# Reshaping a nanobody's interface with RecO

The target is the DNA repair protein RecO from Lactococcus lactis subsp. cremoris: MRDAETQGLVLYSRNYKEKDKLVKIFTESFGKRMFFVKNFGKSSYASSLQAFTDGKLTATINDGGFSFIEDVSEVVVYKNISADIFINAHASYIISLADAAISDNQYDPALYGFLKRSLELLDQGFDMEVVTNIFELQVLHRFGVSLNFSECAFCHKTVGPFDFSYKFSGCLCPRHFDEDLRRSHLDPNVIYLINLFQEISLDELKKISIKAEMKAKIRQFIDGLYDEYVGIHLKSKKFLDGMSGWADIMK

The starting binder is a 120-residue nanobody: EVQLVESGGGLVQPGGSLRLSCAASGFTSNNYLMAWFRQAPGKEREFVAESLPFLETKYGASVVGRFTMSRDDSKNTVYLQMNSLRAEDTAVYYCAANKHVLRASDFDYWGQGTLVTVSS

The predicted pose of the binder on its target:
């Protein structure tokens, strides 16, 4: 049991007994921790524990059982994430994915920083599909998935075009397409963009507008990677997928 | 090595049209972000347009609606169609390319420029 100050980002909360809440917070210094908040509606810091809120916690950190909050200061609230149902859905998915990517108590300040930066970009009006796709690709290694999109799996040629092969868990150049007759037949620009998304720093990312047909191809490919190599089924992803279908229909 | 060569500059009357070309060589693919910039004497270089096949074409505020950028990947050439030209469009026009299309950074490659003069 330790008294500490740490940055923390609220992942979710749930009711606990009649008046209390459990709040899962991804802390920079101590990983994910479950905080018990007695009589939540009357807590002086309840408004600082809303979804997507980032702030400085003064807290008692327990390695076993619940942790406790003494104070929350320097609160950041993401206004556009809260106000736009599509941005909110993407942010909820990214948060759920970060939560799934690490164990409780796992120290991962790099993931904390990456999650926070991703939410900042969503809130600043960056392309929400692009930010989401970058997050999905760069978090893969936390699921034990390491895929190389920059070269042919056979000859290591780094100049495209490339296609993807689930058989070899890698890319094929045209000289080696015959090694997998069931290769994906992707638009080569999908692999090109996936490679850039996997390596880009969010601090270097500029605002861009990818055409809708290309976004759809990328979405389908990343879904395929997650189905094959990760195998998780997040409610936030199902909700996001349903919203995308609604947007296409309601055009 | 990547090289960019602009052409099509010249003298044109206000309200006229002109088409600039940029011939590119040394690319191993058509995935370079291509752009046009311009610089009038004594002024800072100004963004004009940028294009990539899977991105929406982006235009500078001063030229949107009047200029159209296009690409012919079979010839490794980009074009800038300039319509409704004004005196303030007088500048040296530069073609530029950036190998990393997502990164907010300076362009890696520049042409020598072509002069456009708009006057009566």
């Amino acid at each position: 049991m330790r008294d500490a100050e740490t940055q923390g980002l609220v992942l979710y909360s749930r009711n606990y007994k009649e008046k209390d809440k459990l709040v899962k917070i991804f802390t920079e210094s101590f990983g994910k921790r479950m905080f018990f908040v007695k009589n939540f509606g009357k807590s002086s810091y309840a408004s600082s524990l809303q979804a997507f809120t980032d702030g400085k916690l003064t807290a008692t950190i327990n390695d076993g059982g619940f942790s406790f909050i003494e104070d929350v200061s320097e609160v950041v609230v993401y206004k556009n994430i809260s106000a736009d149902i599509f941005i909110n859905a993407h942010a909820s998915y990214i948060i759920s994915l970060a939560d799934a990517a690490i164990s409780d108590n796992q120290y991962d300040p790099a993931l904390y920083g990456f999650l926070k930066r991703s939410l900042e970009l969503l809130d600043q009006g960056f392309d929400m599909e692009v930010v989401t796709n970058i997050f999905e690709l760069q978090v893969l290694h936390r699921f034990g998935v390491s895929l190389n999109f920059s070269e042919c799996a056979f000859c290591h040629k780094t100049v495209g075009p490339f296609d993807f092969s689930y058989k070899f868990s890698g890319c094929l150049c045209p000289r080696h397409f015959d090694e997998d007759l069931r290769r994906s037949h992707l638009d080569p620009n999908v692999i090109y963009l996936i490679n850039l998304f996997q390596e880009i720093s969010l601090d270097e990312l500029k605002k861009i507008s990818i055409k809708a047909e290309m976004k759809a191809k990328i979405r389908q490919f990343i879904d395929g990677l997650y189905d094959e190599y990760v195998g998780i089924h997040l409610k936030s992803k199902k909700f996001l997928d349903g919203m995308s279908g609604w947007a296409d229909i309601m055009k | 090595e990547v090289q960019l060569v602009e052409s099509g500059g010249g003298l044109v009357q206000p309200g006229g049209s002109l088409r600039l070309s940029c011939a590119a060589s040394g690319f191993t693919s058509n995935n370079y972000l291509m752009a046009w910039f311009r610089q009038a004497p004594g002024k800072e270089r100004e963004f004009v347009a940028e294009s990539l096949p899977f991105l929406e074409t982006k235009y500078g505020a001063s030229v949107v609606g009047r200029f159209t950028m296009s690409r012919d990947d079979s010839k490794n050439t980009v074009y800038l169609q300039m319509n409704s030209l004004r005196a303030e469009d007088t500048a040296v026009y530069y073609c530029a390319a950036n190998k990393h299309v997502l990164r907010a950074s300076d362009f890696d490659y520049w042409g020598q420029g072509t002069l456009v003069t708009v006057s009566s």

Numbering runs sequentially along each chain, without an antibody scheme. All structures and outcomes here are computed, so calling a design better or worse reflects a prediction about its interface and no measurement of affinity.

The site on RecO includes helical residues Asn189, Tyr192, Leu193, Leu196, Phe197, Glu204 and Met214, and a loop running from Leu205 to Lys211. The nanobody's CDR1 sits by Tyr192, CDR2 meets the region around Lys211, and CDR3 reaches from Leu196 to Lys206. Below, residues numbered above 180 always belong to RecO and the rest to the binder. Each step is built on, and compared with, the baseline, meaning the best design so far.

## The framing contacts and the tip of CDR2

The first step is p.Leu33Ala/p.Arg103Val. Leu33 in CDR1 only grazes RecO's Lys206, while Arg103 in CDR3 lies against Glu204 and forms a salt bridge with it. Predicted binding is reduced, and the starting design remains the baseline. Ala33 has no steady contact, and Val103 rests on Glu204 without the salt bridge, although Leu55 gains a contact with Ile208. A hydrocarbon side chain may be a poor neighbor for the acid, but either replacement could be responsible.

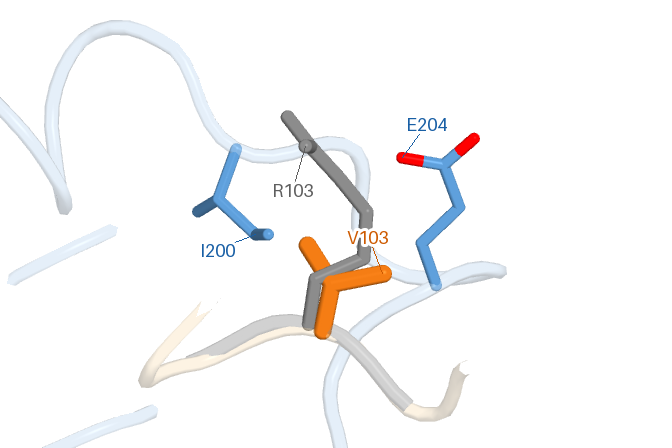
The p.Arg103Val replacement near RecO Ile200 and Glu204, with the old side chain in gray, the new one in orange and target residues in blue. Dashes in these pictures mark polar contacts in a single prediction; the discussion ignores those that don't recur across predictions.

Next comes p.Phe54Ile in CDR2. The phenylalanine nestles among RecO's Asn189, Tyr192, Leu193 and Met214, and its backbone hydrogen-bonds to that of Lys211. Predicted affinity rises, making this the baseline. Isoleucine keeps all of those contacts. Nearby, Leu55 now reaches Ile208, while Asn31 stops packing against Tyr192. This largely nonpolar patch appears not to require an aromatic ring, though the contacts do not clearly explain the gain.

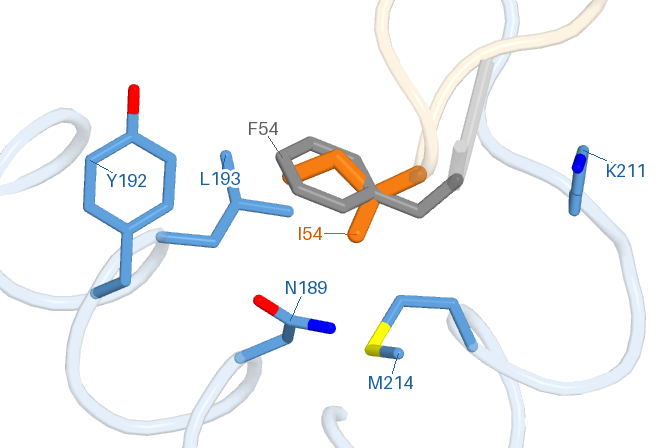
The p.Phe54Ile replacement among RecO Asn189, Tyr192, Leu193, Lys211 and Met214.

With p.Ile54Leu, the isoleucine on that same patch gives way to its isomer. The variant is predicted to bind worse, so Ile54 stays. Leucine retains the backbone bond and the contacts with Asn189, Tyr192 and Leu193, but misses Met214. Since the two side chains are equal in size and similarly hydrophobic, shape probably matters here: leucine branches one carbon farther from the backbone.

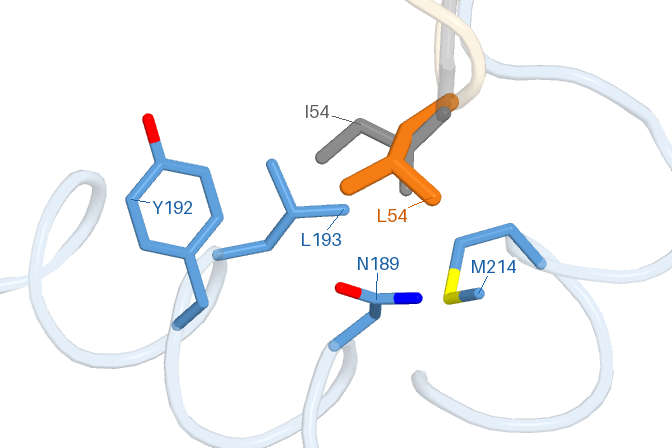
The p.Ile54Leu replacement with RecO Asn189, Tyr192, Leu193 and Met214.

## Around Lys206 and Glu204

The step p.Leu33Ile alters the CDR1 residue that brushes RecO's Lys206. Predicted binding is essentially unchanged, and the baseline stands. Ile33 is just as marginal a contact. Elsewhere, Glu50 loses its salt bridge to Lys206 and Ala104 no longer leans on that lysine, which suggests that neither interaction contributes much.

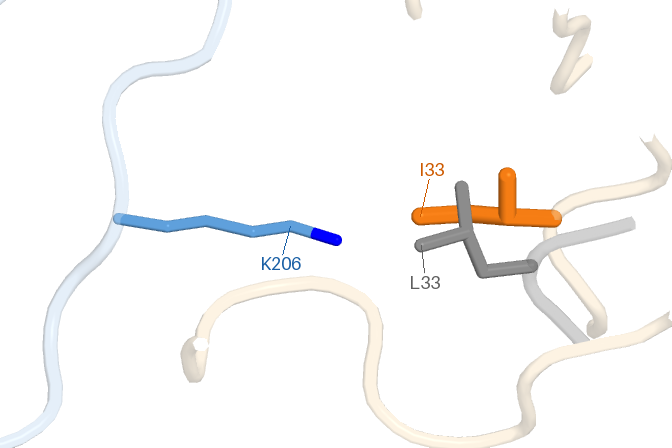
The p.Leu33Ile replacement beside RecO Lys206.

In p.Arg103Gln, the outgoing arginine touches RecO's Ile200 and Glu204 in the current baseline and pairs with the latter's charge. The predicted effect is about neutral, and Arg103 is retained. Glutamine touches the same residues without a salt bridge, and Ala104 loses contact with Lys206. The formal charge therefore seems dispensable when a fairly long, polar side chain takes its place.

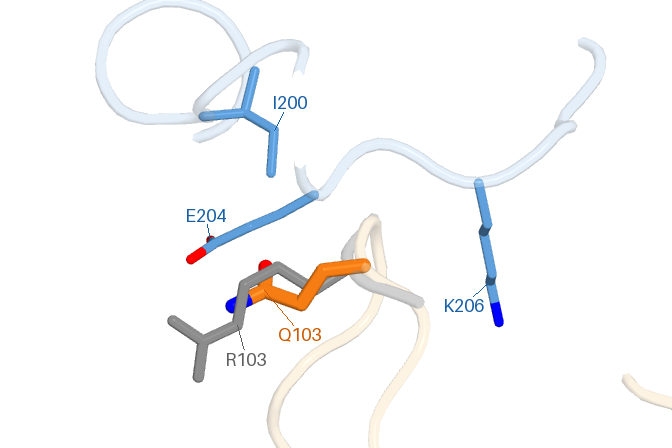
The p.Arg103Gln replacement with RecO Ile200, Glu204 and Lys206.

## Beside Asn189 and Tyr192

The following step combines p.Asn31Arg/p.Leu33Ile/p.Pro53Ser. Asn31 now has only a glancing contact with RecO's Tyr192, Leu33 skims Lys206, and Pro53 makes a backbone hydrogen bond to Lys211. Predicted binding is improved, and all three replacements enter the baseline.

Arg31 lies against Tyr192 and hydrogen-bonds to Asn189, while Ile33 and Ser53 behave like their predecessors. The gain comes despite the loss of the Glu50 salt bridge to Lys206, the Ile54 contact with Met214 and the Leu55 contact with Ile208. Arginine's long stem and polar tip offer a plausible explanation, especially as p.Leu33Ile was neutral alone, but its share cannot be separated from that of Ser53.

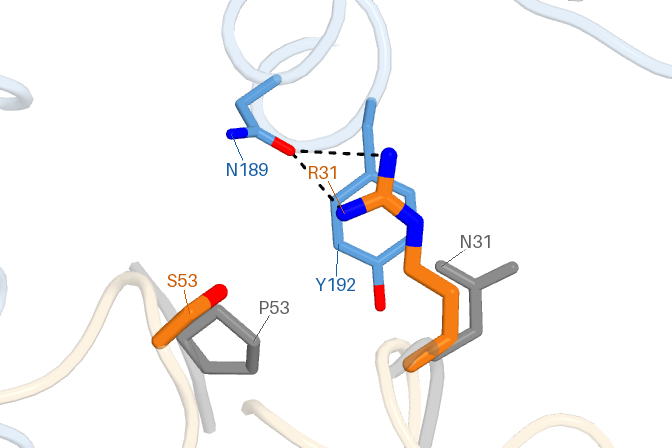
The p.Asn31Arg and p.Pro53Ser replacements, shown with RecO Asn189 and Tyr192.

Then p.Arg31Trp puts a bulky ring system in place of the arginine that bonds to Asn189 and rests on Tyr192. Predicted affinity falls, and the baseline keeps Arg31. Tryptophan contacts both target residues but makes no hydrogen bond to Asn189. Covering this spot is apparently not enough, and a flexible side chain that can present a hydrogen-bond donor seems to suit it better.

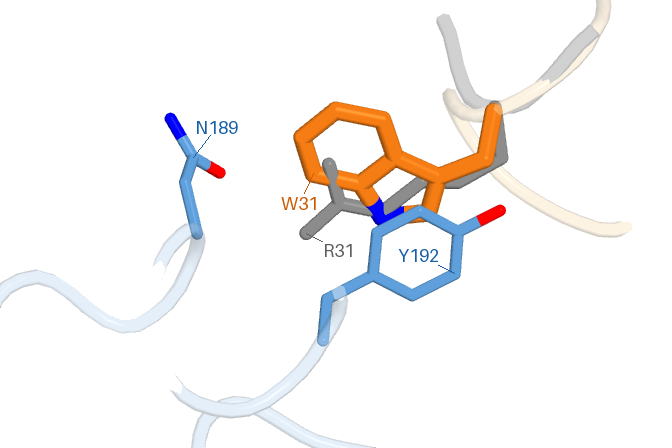
The p.Arg31Trp replacement next to RecO Asn189 and Tyr192.

## The nonpolar surface and the adjoining loop

The step p.Leu55Thr/p.Leu102Trp changes two leucines. Leu55 in CDR2 sits against RecO's Ile210. Leu102 in CDR3 fits against Leu196, Phe197 and Ile200, with its backbone bonded to that of Lys206. Predicted binding is sharply reduced, and the pair is discarded. The model finds no reliable bound arrangement, so new contacts cannot be described. Tryptophan may be too large for the space leucine fills, and threonine offers less nonpolar surface to Ile210, but the step cannot distinguish these possibilities.

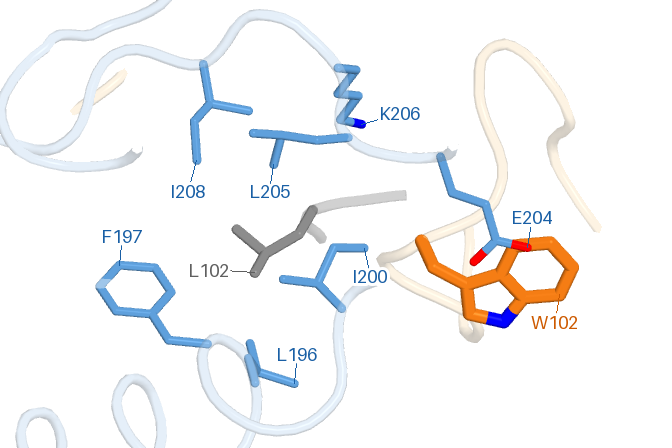
The p.Leu102Trp variant overlaid on the earlier design's pose, with RecO Leu196, Phe197, Ile200, Glu204, Leu205, Lys206 and Ile208.

In p.Leu55Phe, the leucine against Ile210 is replaced on its own. Predicted affinity holds roughly steady, leaving Leu55 in the baseline. The ring spans Ile208 and Ile210, and Lys58 gains a hydrogen bond to the backbone of RecO's Lys207, while Val101 loses contact with Leu196. There seems to be room for a larger hydrophobic group, with gains and losses perhaps cancelling.

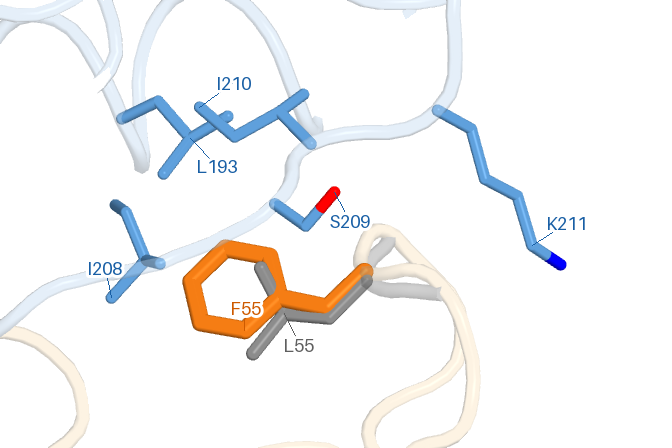
The p.Leu55Phe replacement with RecO Leu193, Ile208, Ser209, Ile210 and Lys211.

The replacement p.His100Met concerns a CDR3 histidine that, in this baseline, makes only slight contact with RecO's Lys206. It is expected to hurt binding and is not kept. Methionine is equally peripheral, so the contacts leave the result unexplained. An effect on the shape of CDR3 is one possibility.

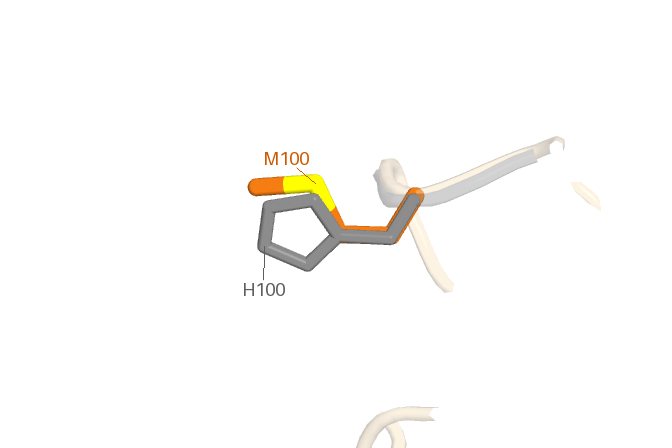
The p.His100Met replacement, with no RecO residue near enough to be drawn.

Next is p.Leu102Gln/p.Ala104Trp. Leu102 covers Leu196, Phe197 and Ile200 and bonds to the Lys206 backbone, while Ala104 shares a backbone hydrogen bond with Glu204. The predicted effect is strongly negative, and the baseline is unaltered. No dependable pose emerges. Placing a polar amide on a hydrophobic patch is probably costly, though the rigid bulk of Trp104 could also interfere.

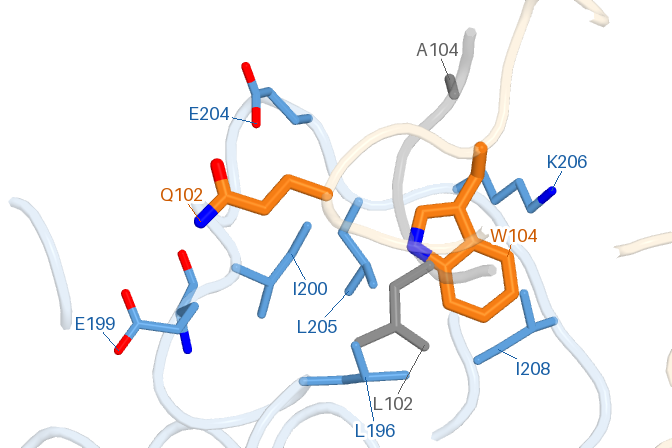
The p.Leu102Gln/p.Ala104Trp variant superimposed on the earlier pose, with RecO Leu196, Glu199, Ile200, Glu204, Leu205, Lys206 and Ile208.

The step p.Ile33Phe/p.Glu56Ile/p.Val101Asn involves every CDR. Ile33 is at the fringe of RecO's Lys206. Glu56 lies along Ser209 and Lys211, pairing backbones with Ser209, and Val101 touches Leu196 and makes a backbone hydrogen bond to Lys206. This design is predicted to bind far worse and is dropped. It cannot be placed on RecO with confidence. Crowding at 33, loss of an acid near Lys211 and added polarity near Leu196 are all plausible causes, and none is isolated.

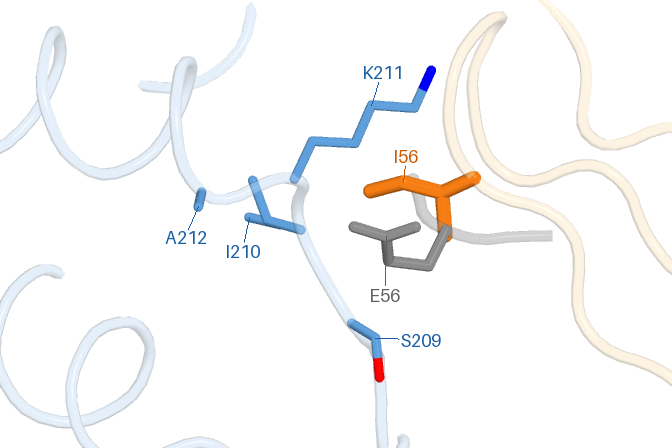
The p.Glu56Ile replacement, with the variant laid over the earlier pose, beside RecO Ser209, Ile210, Lys211 and Ala212.

## The Glu204 edge and the neighboring helical patches

With p.Arg103Leu, the arginine that rests on RecO's Glu204 and forms a salt bridge to it becomes a nonpolar residue. Predicted affinity falls, so Arg103 remains. Leucine touches Ile200 and Glu204 but can neither pair with nor hydrogen-bond to the carboxylate. Glutamine was tolerated here, while leucine and the valine-containing variant were not, which suggests that polarity matters more than charge.

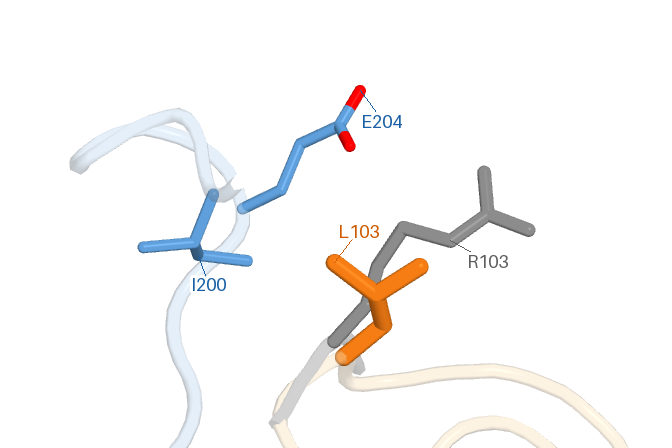
The p.Arg103Leu replacement near RecO Ile200 and Glu204.

The step p.Ile54Phe/p.Ala104Arg restores the original residue at 54 and lengthens the one at 104. Ile54 currently contacts Asn189, Tyr192 and Leu193 and bonds to the Lys211 backbone, and Ala104 contributes just its backbone bond to Glu204. Predicted binding is improved, and both replacements join the baseline.

Phe54 keeps those contacts and reaches Met214 again. Arg104 preserves the backbone bond, lies against Glu204 and Lys206, and hydrogen-bonds to the backbones of Asp203 and Leu205, a natural role for a guanidinium group near carbonyl oxygens. Since isoleucine outperformed phenylalanine earlier, Arg104 is a tempting explanation. However, the surrounding sequence has changed since then, and neither replacement is tested alone here.

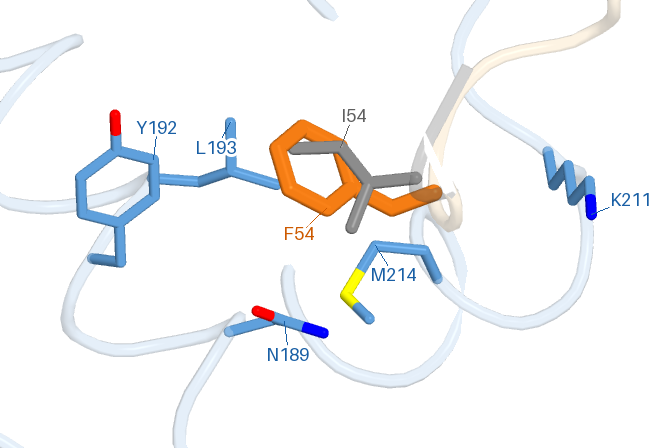
The p.Ile54Phe replacement among RecO Asn189, Tyr192, Leu193, Lys211 and Met214.

In p.Phe54Tyr/p.Leu102Asp, polar groups are introduced at two nonpolar positions. Phe54 touches Asn189, Tyr192, Leu193 and Met214, and Leu102 touches Leu196, Phe197 and Ile200. Predicted affinity falls steeply, and neither replacement is kept. Their backbone bonds to Lys211 and Lys206 survive, but Tyr54 loses Tyr192 and Asp102 loses Phe197. Holding a carboxylate against hydrophobic residues is likely to be expensive, although the tyrosine hydroxyl may share the blame.

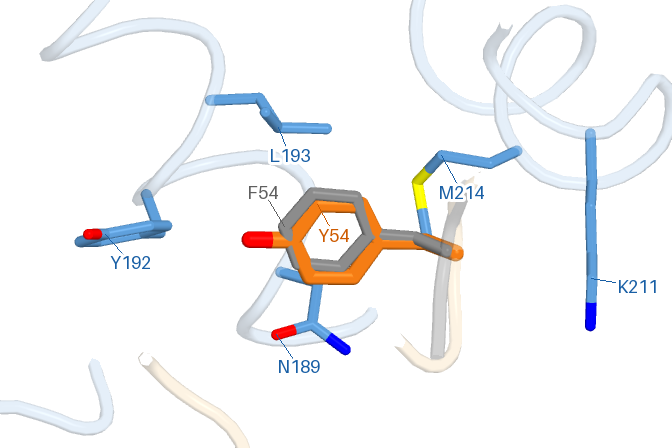
The p.Phe54Tyr replacement with RecO Asn189, Tyr192, Leu193, Lys211 and Met214.

## What RecO asks of a binder

The best design carries p.Asn31Arg/p.Leu33Ile/p.Pro53Ser/p.Ala104Arg, with phenylalanine back at 54. It is predicted to bind far better than the starting nanobody, and its interface is modelled with confidence.

Its sequence is: EVQLVESGGGLVQPGGSLRLSCAASGFTSNRYIMAWFRQAPGKEREFVAESLSFLETKYGASVVGRFTMSRDDSKNTVYLQMNSLRAEDTAVYYCAANKHVLRRSDFDYWGQGTLVTVSS

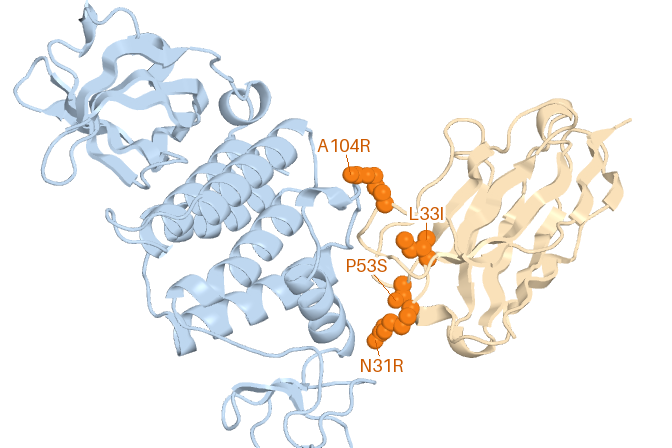
The whole final complex, with RecO in pale blue, the nanobody in pale orange and side chains that differ from the start as orange spheres.

The predictions favor two hydrophobic anchors. Binder position 54 suits phenylalanine or isoleucine against RecO's Tyr192, Leu193 and Met214, and position 102 suits leucine against Leu196, Phe197 and Ile200. Leucine or phenylalanine at 55 covers Ile210. Around these, backbone hydrogen bonds from binder residues 54, 56, 102 and 104 secure the target's stretch from Glu204 to Lys211.

At the edges, the predictions favor long polar side chains: arginine at 31 for Asn189 and Tyr192, arginine or glutamine at 103 for Glu204, and probably arginine at 104 for the backbone of Asp203 and Leu205.

They argue against tryptophan at 31, leucine at 54, methionine at 100 and nonpolar residues at 103. Bulky, polar or charged replacements for Leu102 look especially risky, since every variant carrying one is predicted to bind far worse, although each also carries a second change.